# Designing a minibinder for a Kingdonia uniflora pentatricopeptide repeat-containing protein

Target sequence: MVDEATSVCRELGERDEVCWTTMIVGYSQSGREVNALVLFNDMMAENSRPDNYPISVVVSVCAKLTSLGIGKVVHGKAFRIGIECDLLVSTAFIDMYNRCGEILDTWSVFV

Starting binder sequence: SKEEFRKRVLEAAEKYGVSKTDAFLAASVTLSLIMEDDDEEEKKELKEDAEEEPDEPSSNEGLQKALAEIEAIAIALQ

Structure prediction before any mutation:
């Protein structure tokens, strides 16, 4: 279960991105997308400069929720970190905006 | 106020058929990520209220709408 995976990561003393990202993916795959966002918020409190992969995972969670508000916040964070042009990240944002019905408004993506 | 925010979050949850658990977690995330609110007591209370009830699946459509409304509520009350 995803809750057991969360406990294992905490027992190992892991606060690294791989553990956080694994838990976020687990919650999303279990249909608990809001829990996945709570975990992302916790991850950002520990590390304000995540790599491209965890960002792309969170963007896919936002896409599932069609959460434009949170998606835009994550986009701004990616821009400030300097990873918004990364192929994995930019592809994820395009997909998110398409699912949110923003395709006509987002050809000039903004933060 | 904190009481007004929580009341309107619960109203949005009922309106869209979203569990109290999901609504309070969405509210906590909204305060943290969108509002950049550093009131750790309020966010902790929201998370605790979410944990006090059985976790029930919410429809994806209802959750999407509730989250959008919770964001609007937070902005209006800030």
């Amino acid at each position: 279960m995803v809750d057991e995976a969360t406990s294992v990561c905490r027992e190992l003393g892991e606060r690294d991105e791989v553990c956080w990202t694994t838990m976020i993916v687990g919650y999303s795959q279990s249909g608990r997308e809001v829990n996945a966002l709570v975990l992302f918020n916790d991850m950002m409190a520990e590390n304000s400069r995540p790599d491209n992969y965890p960002i792309s995972v969170v963007v896919s969670v936002c896409a599932k929720l069609t959460s434009l508000g949170i998606g835009k916040v994550v986009h701004g964070k990616a821009f400030r970190i300097g990873i918004e042009c990364d192929l994995l990240v930019s592809t994820a944002f395009i997909d998110m905006y398409n699912r949110c019905g923003e395709i006509l408004d987002t050809w000039s993506v903004f933060v | 106020s904190k009481e007004e925010f929580r009341k309107r979050v619960l109203e949005a949850a009922e309106k869209y058929g979203v569990s109290k658990t999901d609504a309070f977690l969405a509210a906590s995330v909204t305060l943290s990520l969108i509002m950049e609110d550093d009131d750790e007591e309020e966010k902790k209370e929201l998370k605790e209220d979410a944990e006090e009830e059985p976790d029930e699946p919410s429809s994806n459509e209802g959750l999407q709408k509730a989250l959008a409304e919770i964001e609007a509520i937070a902005i209006a009350l800030q």

Every structure and outcome here is a computed prediction, with nothing measured in an assay.

## L25→V

Does the binder substitution L25→V help or harm predicted binding?

Result: It harms it greatly, so the parent sequence, meaning the best design so far, stays unchanged. L25, in binder helix 2, rests against target V38, and the mutant cannot be placed reliably on the target. Valine may be too short to fill that space.

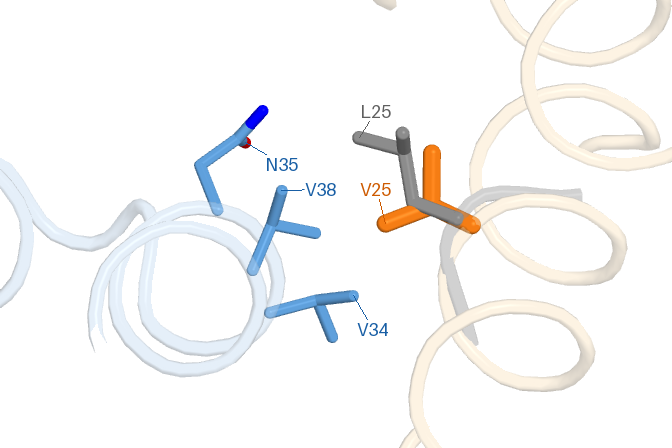
L25→V beside target V34, N35 and V38, with the old side chain gray, the new one orange and target residues blue. These views use one predicted model apiece and draw its polar contacts as dashes; a bond that most other predictions lack is treated as absent in the text.

## L63→G

Is the L63→G mutant a better binder than the parent sequence?

Result: No, it is predicted to be far poorer and is dropped. L63, in helix 4, lies against target V34 and L65, whereas the mutant finds no dependable binding position. Glycine removes the hydrophobic side chain and may also loosen the helix.

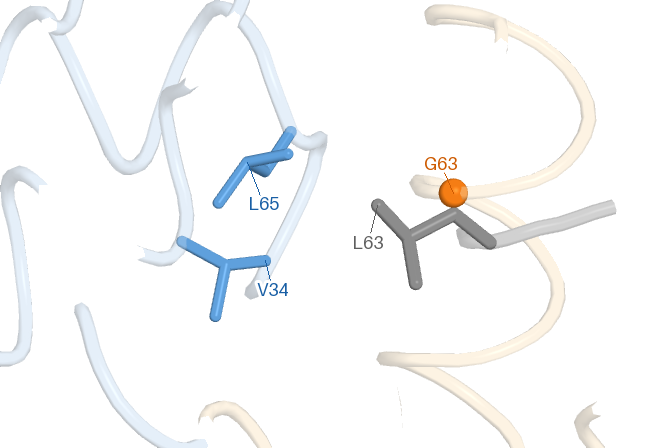
L63→G beside target V34 and L65.

## A26→G

Should A26→G go into an affinity-maturation round?

Result: It is optional, since predicted binding is unaffected, and the parent sequence stays. Both residues only graze target V34 from helix 2, so the methyl group probably contributes little. Binder D55 loses its salt bridge to target R32 without evident cost.

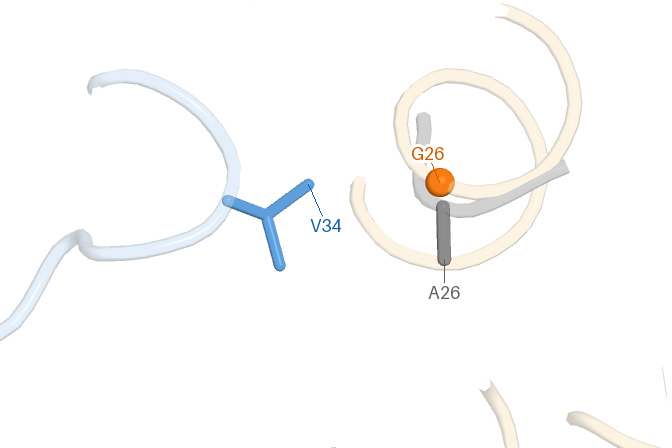
A26→G beside target V34.

## N60→H

What happens to binding with N60→H?

Result: Predicted binding is roughly unchanged, and N60 stays. Histidine preserves this helix 4 residue's hydrogen bond to the backbone of target K64 and also leans on that lysine, while binder Q64 stops resting on target T66.

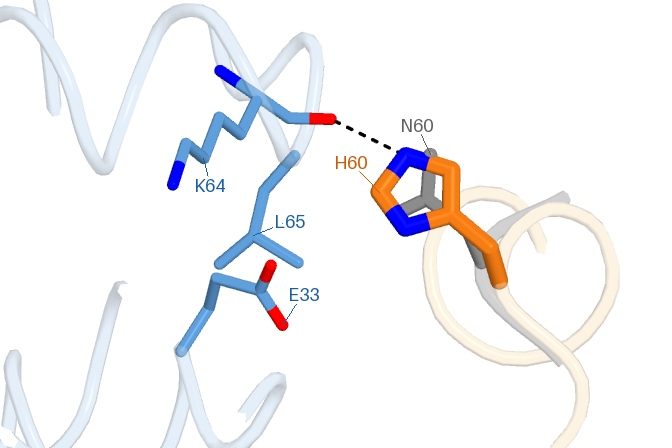
N60→H beside target E33, K64 and L65.

## E53→A

Does E53→A help or harm binding?

Result: It helps in the prediction, and this mutant becomes the parent sequence. Neither residue at this binder loop position makes lasting contact with the target, so the contacts do not explain the gain.

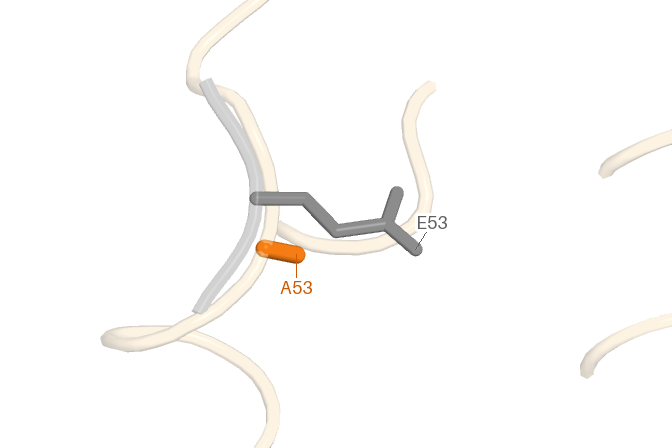
E53→A, with no target residue near enough to draw.

## A26→V and Q64→N

Does the mutant with A26→V and Q64→N bind better than the parent sequence?

Result: No, it is predicted to bind less well and is set aside. Binder V26 and L25 gain packing against target V34. However, Q64, in helix 4, hydrogen-bonds to the target K64 backbone and rests on L65 and T66, while the shorter asparagine only bonds to the T66 backbone. Binder E71 also loses its hydrogen bond to target S67. Neither substitution can be blamed alone.

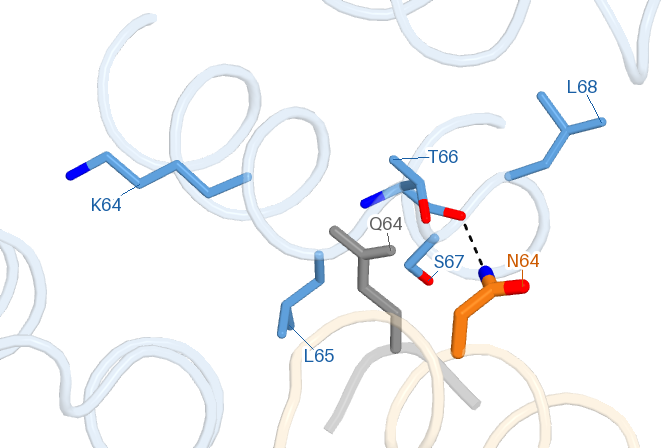
Q64→N beside target K64, L65, T66, S67 and L68.

## I34→V

Does I34→V belong in an affinity-maturation round?

Result: No, it is expected to undermine binding, so I34 stays. From helix 2, isoleucine covers target G69 and I70, but valine reaches only I70. The extra carbon probably fills space beside the glycine. Binder N60's hydrogen bond to target K64 and binder Q64's packing on target T66 also disappear.

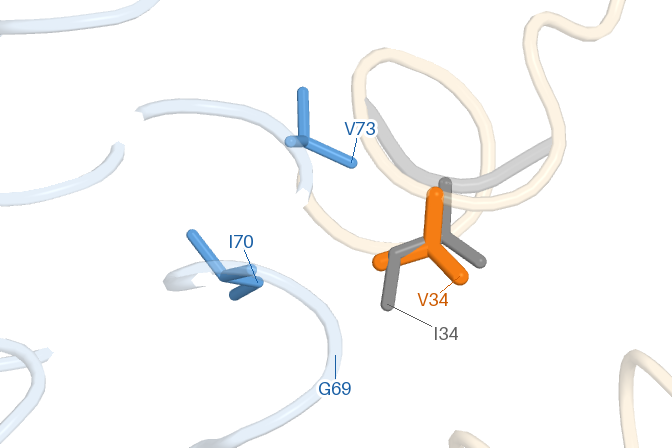
I34→V beside target G69, I70 and V73.

## Q64→F

How does binding respond to Q64→F?

Result: Predicted binding weakens, and Q64 is retained. The ring lies against target T66 and I103, giving up the L65 contact and the hydrogen bond to the K64 backbone. Binder E71's bond to target S67 goes too. New hydrophobic contact apparently cannot replace glutamine's reach and polar tip.

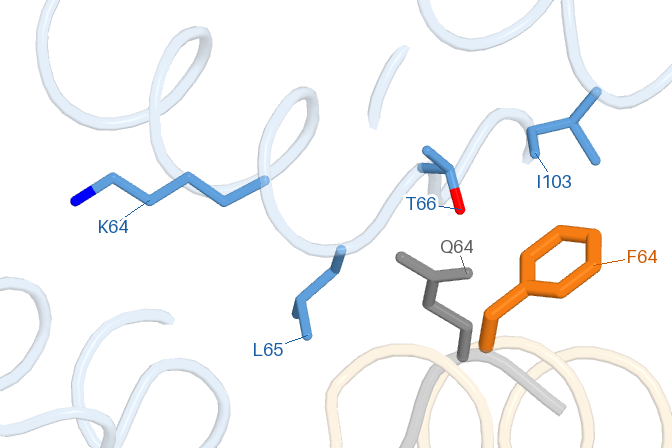
Q64→F beside target K64, L65, T66 and I103.

## L25→R

Is L25→R helpful or harmful?

Result: It is harmful to predicted binding and is not kept. Arginine extends leucine's contact with target V38 to V34 and N35, hydrogen-bonding to the latter, and binder V29 gains target I70. But its positive charge sits near target R32, and repulsion may outweigh those gains.

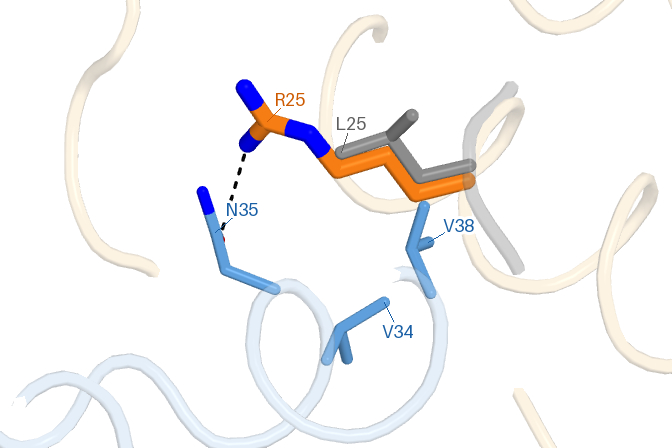
L25→R beside target V34, N35 and V38.

## V29→E and I34→Q

Do V29→E and I34→Q together make a better binder?

Result: No, the predicted binder is far poorer, with no reliable placement, and is dropped. In the parent sequence, V29 meets target L37 and V38, and I34 meets target G69 and I70. Burying polar groups on this nonpolar surface is probably costly, though each substitution's share is unknown.

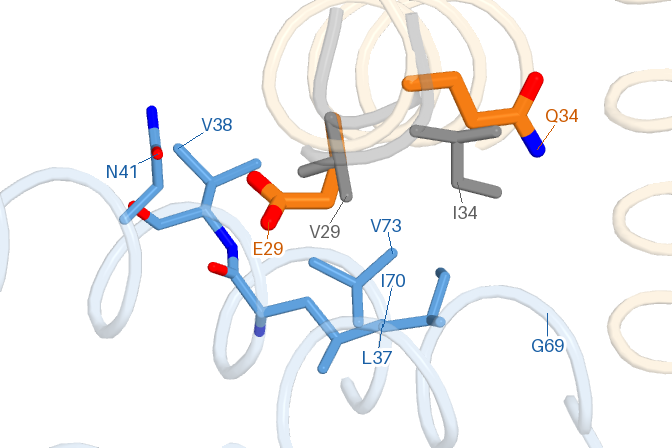
V29→E and I34→Q beside target L37, V38, N41, G69, I70 and V73.

## V29→L and Q64→V

Should V29→L and Q64→V advance to affinity maturation?

Result: No, the pair is predicted to undermine binding and is left behind. Leucine keeps valine's contacts with target L37 and V38, and binder L33 gains target V73. Binder V64 holds target L65 but loses T66 and the K64 backbone bond. That loss echoes Q64→F, although V29→L may contribute.

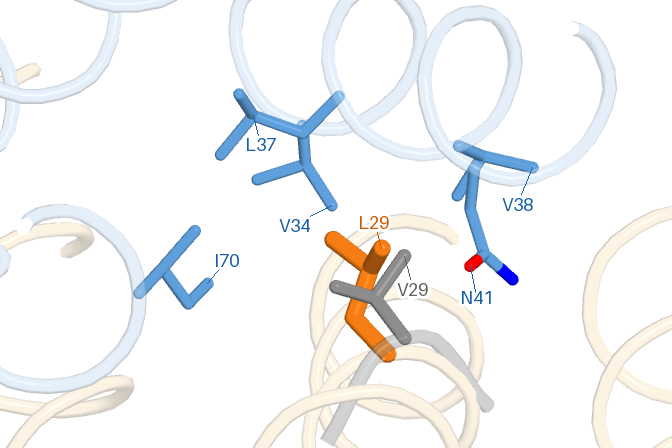
V29→L beside target V34, L37, V38, N41 and I70.

## S28→Y

What does S28→Y do to binding?

Result: Predicted binding improves, giving a new parent sequence. Serine, in helix 2, has no persistent target contact. Tyrosine lays its ring on target V38 and hydrogen-bonds to N41 and D42, while binder S32 loses its own bond to target N41. A ring with a hydroxyl seems well suited to this boundary between nonpolar and polar surface.

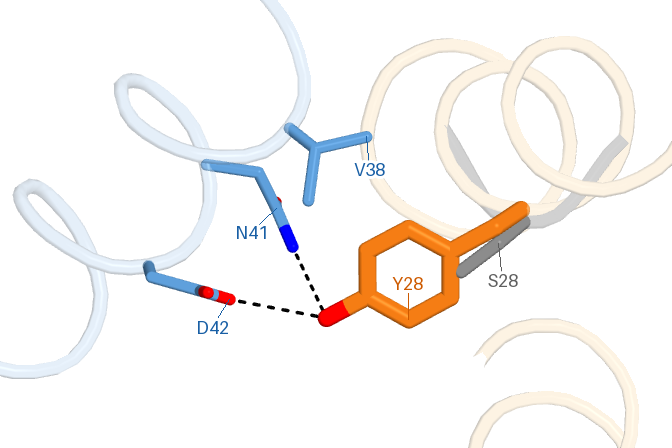
S28→Y beside target V38, N41 and D42.

## N60→Q and E71→V

Do N60→Q and E71→V help or harm?

Result: Neither, according to the prediction, so the parent sequence stands. Glutamine maintains the bond to the target K64 backbone. Valine, in helix 4, gives up glutamate's hydrogen bond to target S67, and binder Q64 slips off target T66. The S67 bond looks dispensable here, unless N60→Q compensates.

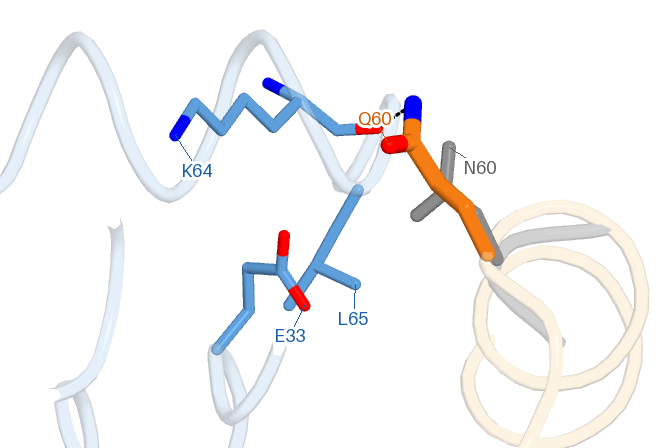
N60→Q beside target E33, K64 and L65.

## S32→Q

Does the S32→Q mutant outperform the parent sequence?

Result: No, their predicted binding is on par, and S32 stays. Serine, in helix 2, now only brushes target N41, whereas glutamine settles against it. Target V34 gains contact with binder L25 but loses binder L63, so the changes may cancel.

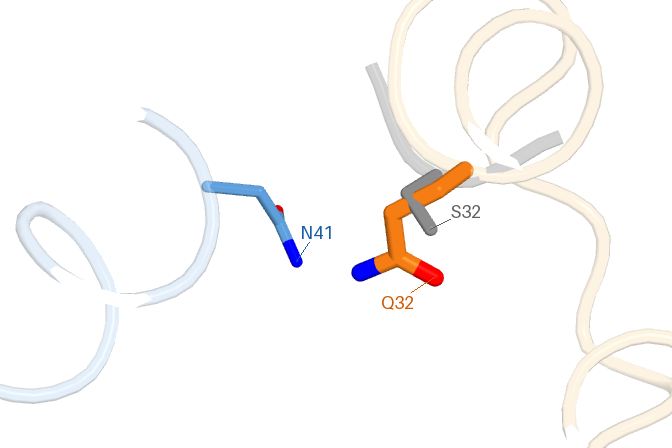
S32→Q beside target N41.

## L33→R

Is L33→R worth taking into affinity maturation?

Result: No, it is predicted to undermine binding severely and is discarded. L33, in helix 2, sits against target N41, and the mutant has no trustworthy bound arrangement. A long, charged side chain may be hard to bury here.

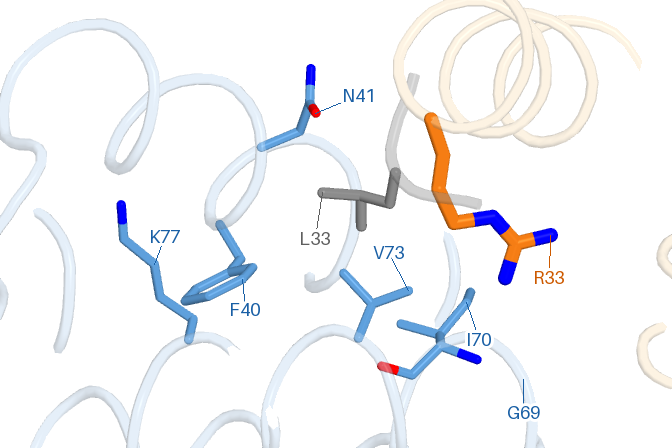
L33→R beside target F40, N41, G69, I70, V73 and K77.

## E42→Q

What happens to binding with E42→Q?

Result: Very little in the prediction, so E42 stays. Neither residue at this helix 3 position engages the target consistently, which suggests the charge matters little. Binder Q64 loses its packing on target T66.

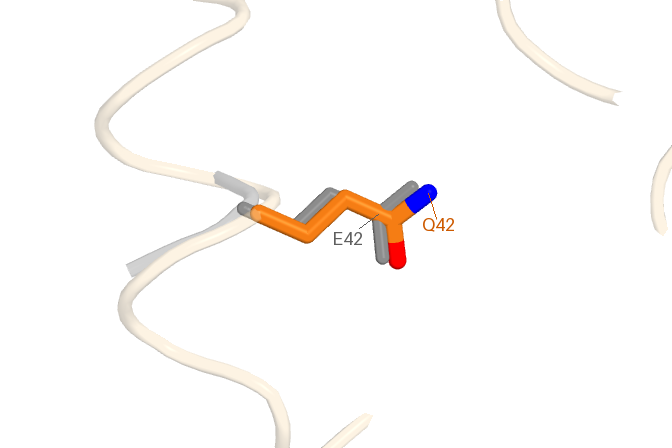
E42→Q, with no target residue near enough to draw.

## A26→M and N60→L

Do A26→M and N60→L help or harm?

Result: They help predicted binding, and both enter the parent sequence. Methionine presses on target V34, which alanine only skims. Leucine trades the backbone hydrogen bond for packing against target K64. Binder V29 gains target I70, and binder E71 adds packing on target S67 and a bond to the G69 backbone. Binder L63 and Q64 lose target V34 and T66, respectively. Better hydrophobic coverage may explain the gain, but neither substitution is tested alone.

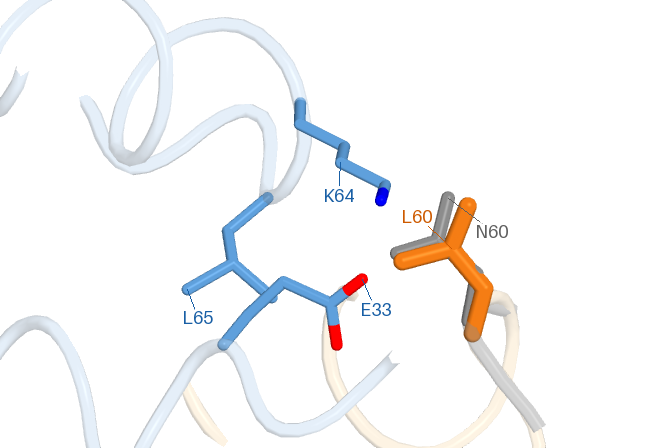
N60→L beside target E33, K64 and L65.

## Q64→Y and E71→N

Is the mutant with Q64→Y and E71→N the better binder?

Result: No, it is predicted to be far poorer and is not adopted. Tyrosine keeps target L65 and reaches I103 but loses the K64 backbone bond. Binder E71 hydrogen-bonds to target S67 and the backbones of G69 and I70, whereas asparagine just grazes S67. Binder L67 shifts from target L65 to I70, and binder L63 regains target V34. Losing both polar anchors probably matters, though their effects cannot be separated.

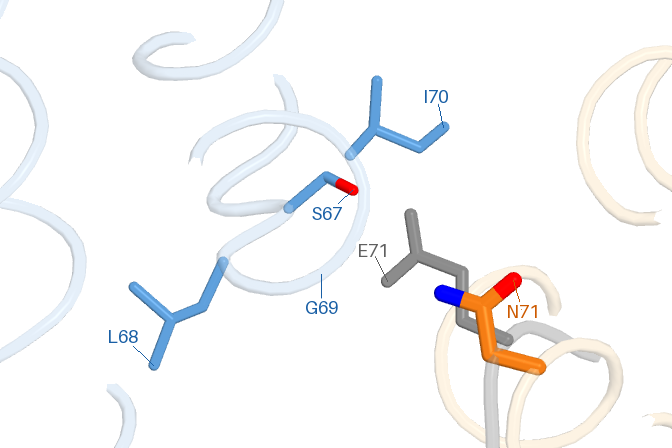
E71→N beside target S67, L68, G69 and I70.

## What this target wants from a binder

The best design carries A26→M, S28→Y, E53→A and N60→L, and is predicted to bind far better than the starting design.

Final binder sequence: SKEEFRKRVLEAAEKYGVSKTDAFLMAYVTLSLIMEDDDEEEKKELKEDAEEAPDEPSSLEGLQKALAEIEAIAIALQ

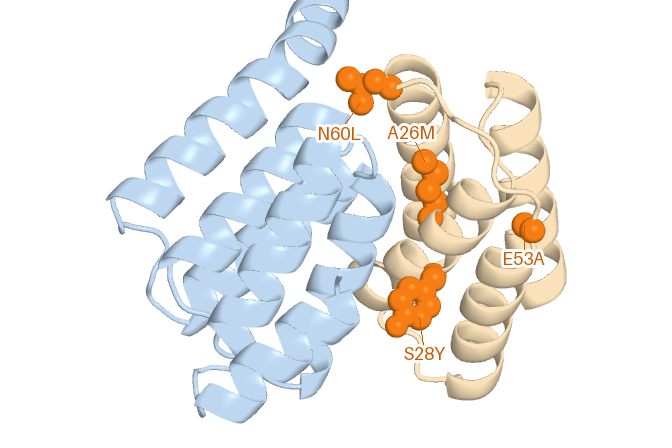
The final complex, with the target pale blue, the binder pale orange and side chains that differ from the start as orange spheres.

The predictions favor a hydrophobic face on binder helix 2: L25, M26, V29 and I34 cover target V34, L37, V38, G69 and I70, and L33 rests on target N41. In helix 4, they favor leucines at 60, 63 and 67 against target K64 and L65, although M26 and L60 are supported only as a pair and L67 is never varied.

They also favor polar groups long enough to reach their partners: binder Y28 to target N41 and D42, binder Q64 to the target K64 backbone, and binder E71 to the target around S67. Binder K47 keeps a salt bridge to target D42. Alanine is favored at binder position 53, for reasons the contacts do not reveal.

The predictions disfavor shrinking binder L25, I34 or L63, placing arginine at 25 or 33, and making 29 and 34 polar together. Every mutant that replaces binder Q64, alone or in a pair, is also predicted to bind less well.